Designing a minibinder against an Aha1-like protein

The target is an Activator of Hsp90 ATPase homologue 1/2-like C-terminal domain-containing protein from Actinomycetes. Its site combines a patch of aromatic side chains and methionines with loops rich in aspartate and glutamate.

Target sequence: MSTPPAETRTDPDGGTTIVWRREYPDPLDDVWAAITDSERLGRWIGTWTGEPRVGGTVSFTMTGEVDAGGEVADPVDVRILACDPPRQLVVEMPESEERSWRLDLTVEPAGSGAVLVFAQRLADGLRREDVEAGWRWYLDRLEASLHGTPMPDWAAYA

Starting binder, 88 residues: MSKKEFLKEFKKEAIELIENLLKSPGFDKKYPTVSEFAKDVIKEARKLRKKLLKEYGLKKKKAKKYTALFFFQLPFMAAREYVKHKNQ

Predicted structure:
């Protein structure tokens, strides 16, 4: 199916944000649950543990990756910067002491369905090509999880 | 040594690892698909992380944490380099 490509946005400070827009026939609350409830999230990208609250940190383990060695995916800390249910979640995933990934997720009503707007600010040194294929694959996995269809093969996204 | 230096060195050596695997004798037989190539890249990068964490005096949990986002990118990096190599 024709999935819209990611778009880029020039931010007011001159930086770049990459944006995916994904429309679903599913109700807004179901899409929101798919990105916030640990069991639902685990169906397409990973699970979290801890006490979720704005300003707090949860431990997030990616579970969608294929690993040749069969090892559990490595957990990351995820800081919750904002959460306005059922519409907005902003998180931060540290890469190093000096750099982090910031992800802005917004769910908007669209008739009886919803639109997910998934945005990542490209920090200094992080390029669109560094994250685009991975997020495209995971967002297609989100759709599969909502509809109960087979998960897409990561290799098709090369 | 700083945690910043660990991640920088790990990324540098992981990129070199990809380049070395692309030059492998019998590449076409060994890696007929991108998936087989990426699987070995991931496997070797984990060995590299294990080696480097000892050199930098890092605990395993911290080394895994610092490299997690790179491993998110790694199979797609490997795939991109595989495709470039096949098109030469």
């Amino acid at each position: 199916m024709s999935t819209p490509p990611a778009e880029t946005r020039t931010d007011p400070d001159g930086g770049t944000t990459i944006v995916w827009r994904r429309e679903y026939p599913d109700p807004l609350d179901d899409v929101w649950a798919a990105i916030t409830d640990s069991e639902r999230l685990g169906r397409w990208i990973g699970t979290w543990t801890g006490e979720p609250r704005v300003g707090g940190t949860v431990s997030f383990t990616m579970t969608g990756e294929v690993d040749a060695g069969g090892e559990v995916a490595d957990p990351v800390d995820v800081r919750i910067l904002a959460c306005d249910p059922p519409r907005q979640l902003v998180v931060e995933m540290p890469e190093s002491e000096e750099r982090s990934w910031r992800l802005d997720l917004t769910v908007e009503p669209a008739g009886s369905g919803a639109v997910l707007v998934f945005a990542q600010r490209l920090a200094d040194g992080l390029r669109r090509e560094d994250v685009e294929a991975g997020w495209r694959w995971y967002l297609d996995r989100l759709e599969a999880s909502l509809h109960g269809t087979p998960m897409p093969d990561w290799a098709a996204y090369a | 040594m700083s945690k910043k230096e660990f991640l920088k060195e790990f990324k540098k050596e992981a990129i070199e690892l990809i380049e070395n695997l692309l030059k492998s004798p019998g590449f076409d037989k060994k890696y007929p698909t991108v998936s087989e190539f990426a699987k070995d890249v991931i496997k070797e990068a984990r060995k590299l992380r294990k080696k480097l964490l000892k050199e930098y005096g890092l605990k395993k949990k911290k080394a895994k944490k610092y490299t997690a986002l790179f491993f998110f990118q790694l199979p797609f990096m490997a795939a991109r380099e595989y495709v470039k190599h096949k098109n030469q």

Every structure and binding verdict here comes from computation, not experiment. Each step mutates the parent, meaning the best design so far. Mutated residues always belong to the binder, and the partners they touch belong to the target.

The first step makes Leu69Lys, Phe71Ala and Phe72His in helix 3. Leu69 rests on the target's Met93, Glu95 and Trp101, Phe71 grazes Glu65, and Phe72 sits among Met62, Trp101, Gly134, Trp135 and Tyr138. Against the parent, predicted binding is far worse. No reliable pose emerges. Polar groups in a greasy patch are a plausible cause, though no single mutation can be blamed.

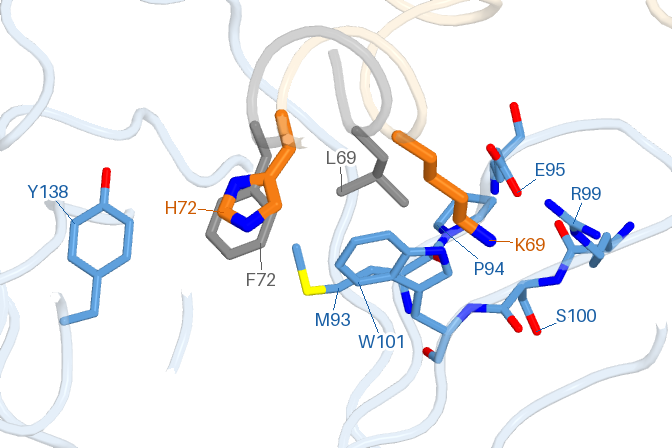
Phe72His and Leu69Lys laid onto the parent's pose near target Met93, Trp101 and Tyr138, with old side chains gray, new ones orange and target residues blue. Here and below, any dashes link polar atoms that lie close in one sampled model; the description keeps to bonds found in a majority of the models.

Next, Lys65Arg alters a helix 3 lysine that forms a salt bridge with target Asp77. The change leaves predicted affinity about the same. Arginine only brushes Asp77, suggesting that the bridge is dispensable. The parent stays.

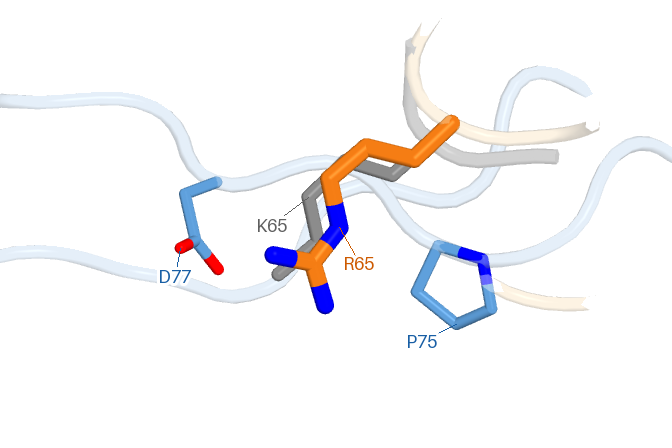
Lys65Arg beside target Pro75 and Asp77.

Gln73His replaces a helix 3 glutamine lying against target Trp101 and Asp130. Relative to the parent, it makes a poorer predicted binder. Histidine meets Leu126 and Val131 instead, perhaps because a rigid ring cannot follow glutamine's path along Trp101.

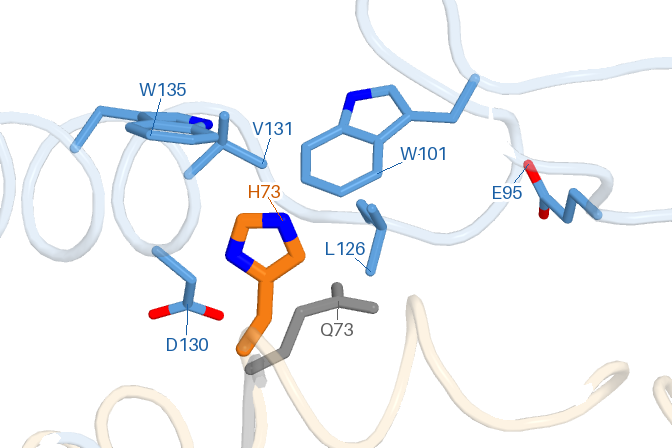
Gln73His among target Trp101, Leu126, Asp130 and Val131.

Lys39Glu, Phe72Tyr and Phe76Asn come together. Lys39 in helix 2 touches target Ala68, Phe72 fills the aromatic pocket, and Phe76, a turn along, covers Ala133, Gly134, Trp137, Trp154 and Tyr157. Computed binding is sharply down, and the binder cannot be placed with confidence. Adding polarity at two hydrophobic contacts may be responsible.

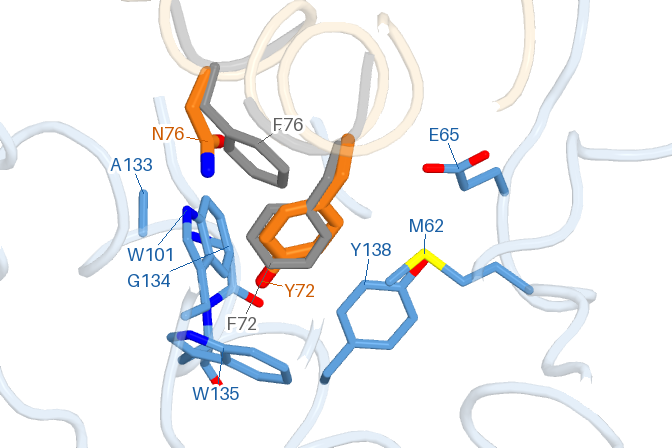
Phe72Tyr and Phe76Asn laid onto the parent's pose near target Trp101, Gly134 and Tyr138.

Phe72Leu changes the pocket residue alone. By prediction, it probably makes no difference to binding. Leucine retains only target Met62 from the old contacts, so a smaller hydrophobic side chain seems sufficient. The parent keeps phenylalanine.

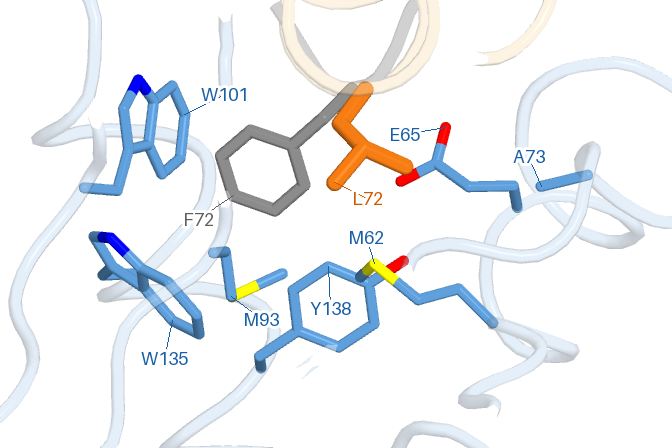
Phe72Leu with target Met62, Trp101, Trp135 and Tyr138.

Val34His changes a helix 2 residue that skims target Trp154 and Ala155. The model suggests that it hinders recognition of the target. Histidine presses against both residues and hydrogen bonds to the Ala155 backbone, so the contacts do not explain the loss.

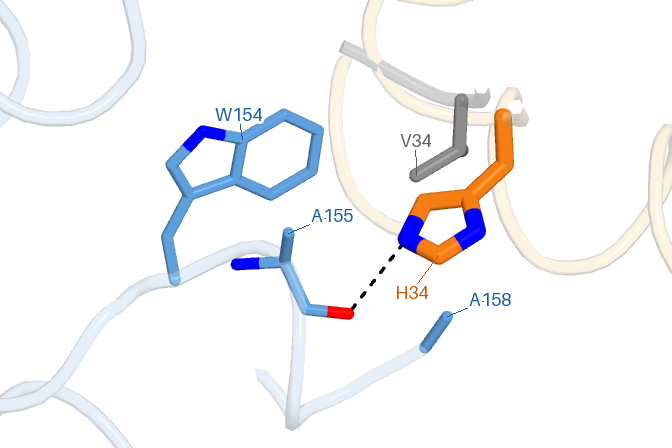
Val34His near target Trp154, Ala155 and Ala158.

Lys4Asn and Lys11Tyr in helix 1 accompany Leu69Met. Lys4 grazes target Glu98, Lys11 pairs with Glu95 near the like-charged Arg99, and Leu69 touches Met93, Glu95 and Trp101. The predicted result is equivalent to the parent, which stays. Tyr11 finds Gly125 and Leu126, Met69 keeps Trp101, and binder Lys62 replaces Lys3 in bridging to Glu97. Gains and losses may cancel.

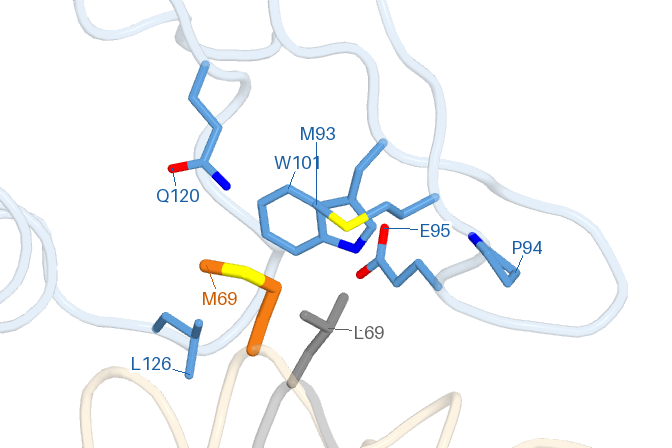
Leu69Met beside target Met93, Glu95 and Trp101.

Leu7Glu, Lys39Ala and Leu69Ala span all three helices. Leu7 lies against target Glu95, Lys39 against Ala68, and Leu69 against Met93, Glu95 and Trp101. These changes greatly decrease predicted affinity. The pose shifts, Ala69 touches Pro94 instead, and Glu7 hardly reaches Glu97, while Ala39 keeps Ala68. Lost hydrophobic bulk and an acid beside an acidic loop could both contribute.

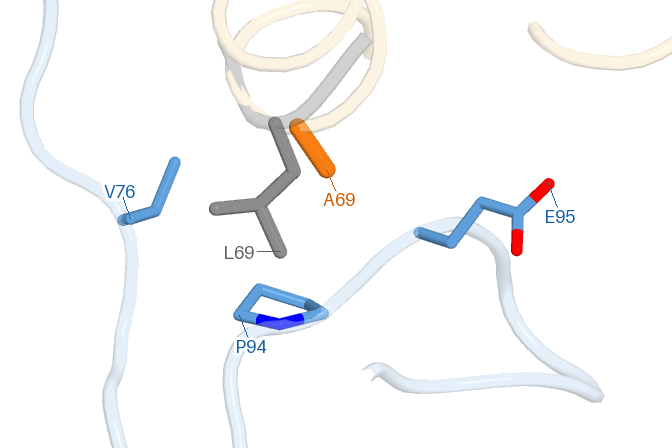
Leu69Ala near target Val76, Pro94 and Glu95, with the parent laid onto the new pose.

Another step combines Leu7Lys, Ala38Glu and Phe72Tyr. Leu7 touches target Glu95, Ala38 in helix 2 sits against Trp154, and Phe72 occupies its pocket. Relative to the parent, this is a far poorer predicted binder, with no dependable pose. Both variants containing Tyr72 fare badly, hinting that its hydroxyl is unwelcome, but neither isolates it, and glutamate could also crowd Trp154.

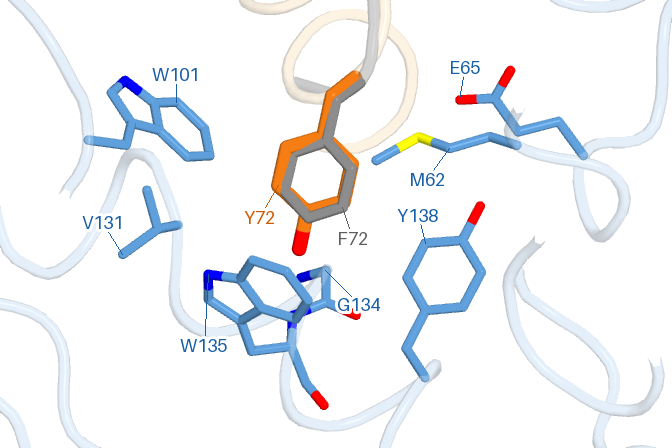
Phe72Tyr laid onto the parent's pose among target Met62, Trp101, Trp135 and Tyr138.

Pro75Arg replaces a helix 3 proline resting on target Trp154. Predicted binding is up, and this design becomes the parent. Arginine keeps Trp154, reaches Ala68 and forms a salt bridge with Glu65. Its long chain and positive tip likely suit this border between aromatic and acidic surface, and removing proline may also steady the helix.

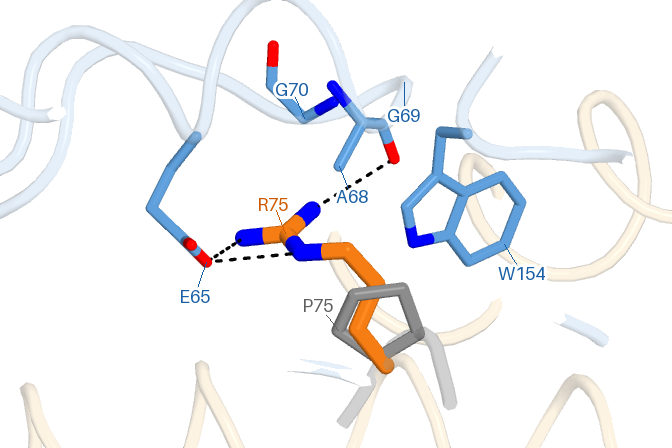
Pro75Arg with target Glu65, Ala68 and Trp154.

Phe76Gly removes the ring covering target Ala133, Gly134, Trp137 and Trp154. In the model, this probably leaves binding unchanged. Glycine merely brushes Asp130, but binder Gln73, Met77 and Arg80 pick up Leu126, Asp130 and Glu129 respectively, which may compensate. The mutation is not kept.

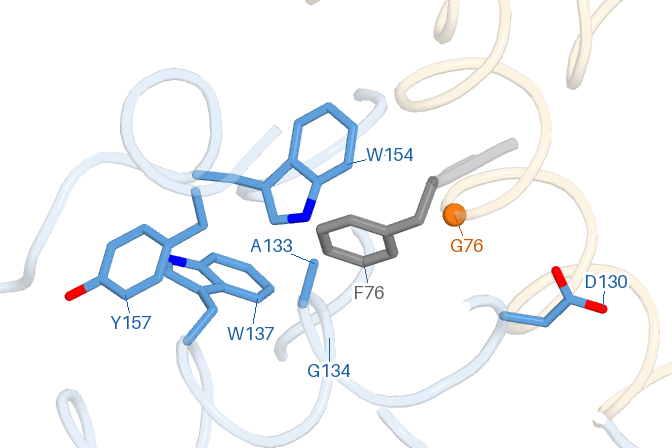
Phe76Gly near target Ala133, Gly134, Trp137 and Trp154.

Ala68Arg, Phe72Asn and Ala79Arg all fall in helix 3. The binder's Ala68 grazes target Asp74 and Val76, Phe72 fills the pocket, and Ala79 meets Trp154 and Ala158. The model suggests that the trio severely hinders recognition, and it finds no trustworthy pose. A polar pocket residue and bulky replacements for alanine are both plausible causes.

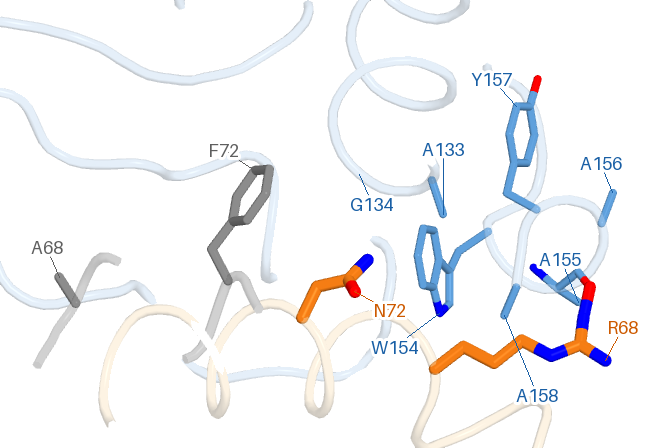
Phe72Asn and Ala68Arg, with target Ala133, Gly134, Trp154 and Tyr157.

Ser35Glu and Arg46Lys in helix 2 join Val83Tyr in helix 3. Ser35 skims target Trp154 and Ala155, Arg46 bonds to Asp74 and the Val72 backbone, and Val83 grazes Ala158. Against the parent, predicted binding is worse. Lys46 pairs with Glu71 instead, while Glu35 and Tyr83 draw closer to their partners. Glu35 also lies near Asp153, so repulsion may add to the loss of arginine's bonds.

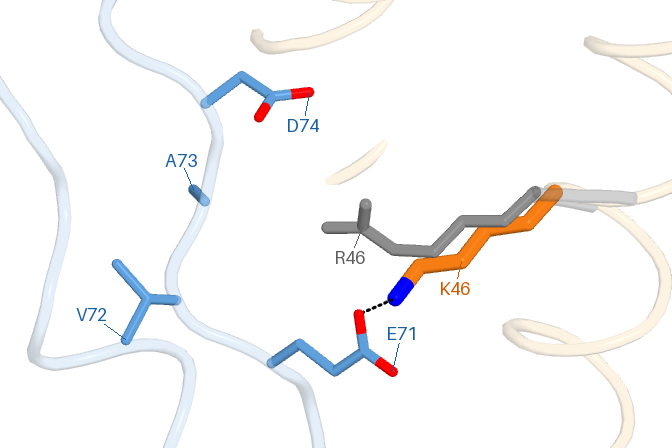
Arg46Lys beside target Glu71, Val72 and Asp74.

Val34Pro, Lys64Ser and Gln73Glu follow. Val34 now rests on target Trp154 and Ala155, Lys64 in helix 3 on Asp74, and Gln73 on Trp101 and Asp130. The changes do not appreciably alter predicted affinity, and the parent stays. Pro34 touches Ala158, Ser64 keeps Asp74, and Glu73 hydrogen bonds to Trp101, a gain perhaps offset by repulsion from Glu95.

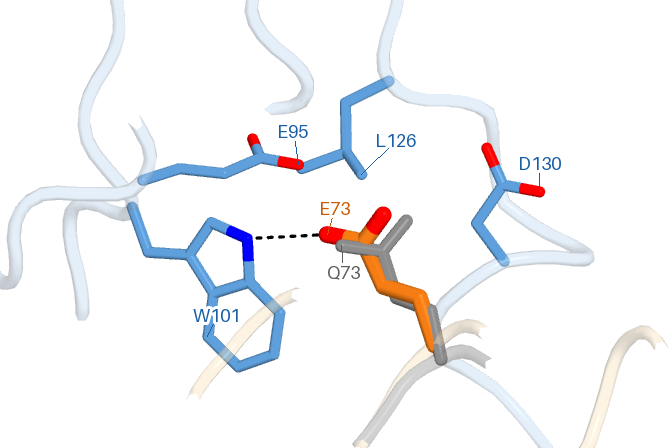
Gln73Glu with target Glu95, Trp101 and Asp130.

Lys11His, Lys64Glu and Thr67Phe form another step. Lys11 bridges to target Glu95 near Arg99, Lys64 touches Asp74, and Thr67 in helix 3 has no consistent partner. Relative to the parent, this is a better predicted binder, and all three mutations carry forward. Phe67 lies against Asp74, Glu64 meets Pro75 despite Asp74's nearby charge, and His11 only grazes Glu95. Binder Lys60 gains a bridge to Asp74 as Arg46 loses one. Broader coverage of this loop and relief from Arg99's repulsion may help, but the credit cannot be divided.

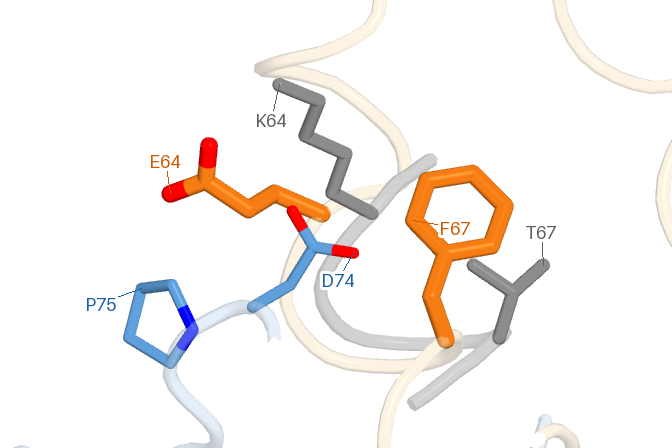
Lys64Glu and Thr67Phe beside target Asp74 and Pro75.

Ser24Thr comes with Lys60Tyr and Gln73Glu. Ser24 sits in a loop without lasting target contact, Lys60 in helix 3 bridges to Asp74, and Gln73 hydrogen bonds to Glu95 while touching Trp101 and Asp130. Computed binding is flat, so the parent stays. Thr24 remains uninvolved, Tyr60 hydrogen bonds to Asp74, and Glu73 bonds to Trp101 near the acidic Glu95 and Asp130. These exchanges seem roughly even.

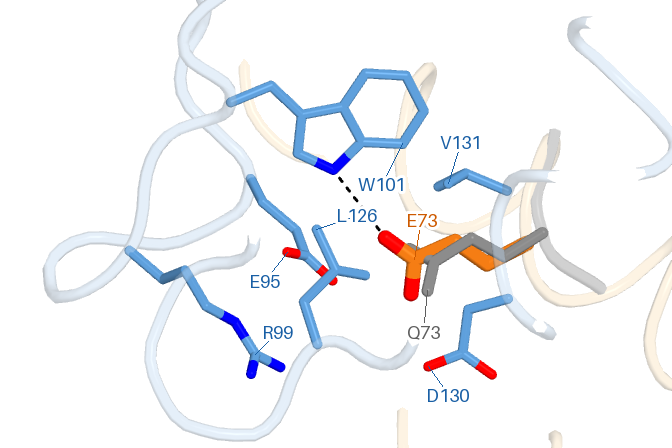
Gln73Glu among target Glu95, Arg99, Trp101 and Asp130.

The best design overall carries Lys11His, Lys64Glu, Thr67Phe and Pro75Arg. It is predicted to bind far better than the start, with a confidently modelled interface.

Final sequence: MSKKEFLKEFHKEAIELIENLLKSPGFDKKYPTVSEFAKDVIKEARKLRKKLLKEYGLKKKKAEKYFALFFFQLRFMAAREYVKHKNQ

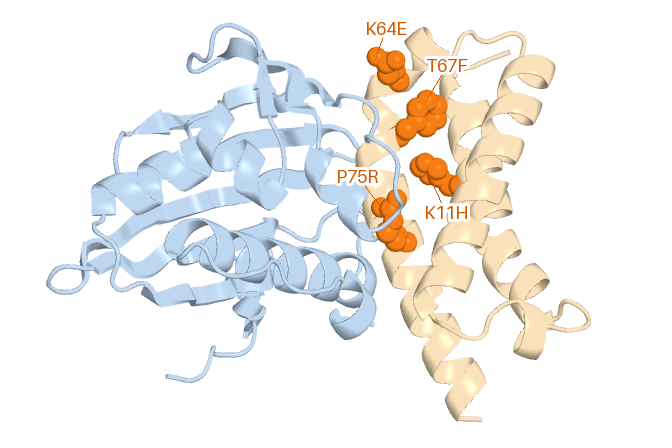
The final complex, with the target pale blue, the binder pale orange and side chains that differ from the start as orange spheres.

The predictions favor an interface carried by binder helix 3, with hydrophobic side chains at 69 and 72 facing the patch around target Trp101. Leucine suits 69, with methionine tolerated in one combination, and phenylalanine or leucine serves at 72. Position 73 prefers glutamine to histidine and accepts glutamate in the combinations tried, while the ring at 76 is dispensable despite its broad contact. Arginine at 75, spanning target Trp154 and Glu65, is the one isolated gain. Phenylalanine at 67, against the target's Asp74 loop, is favored alongside His11 and Glu64.

The predictions disfavor histidine at binder positions 34 and 73. They also disfavor combinations that make 72 polar, put lysine or alanine at 69, or place large charged residues at 38 or 79, where alanines fit against the target's Trp154.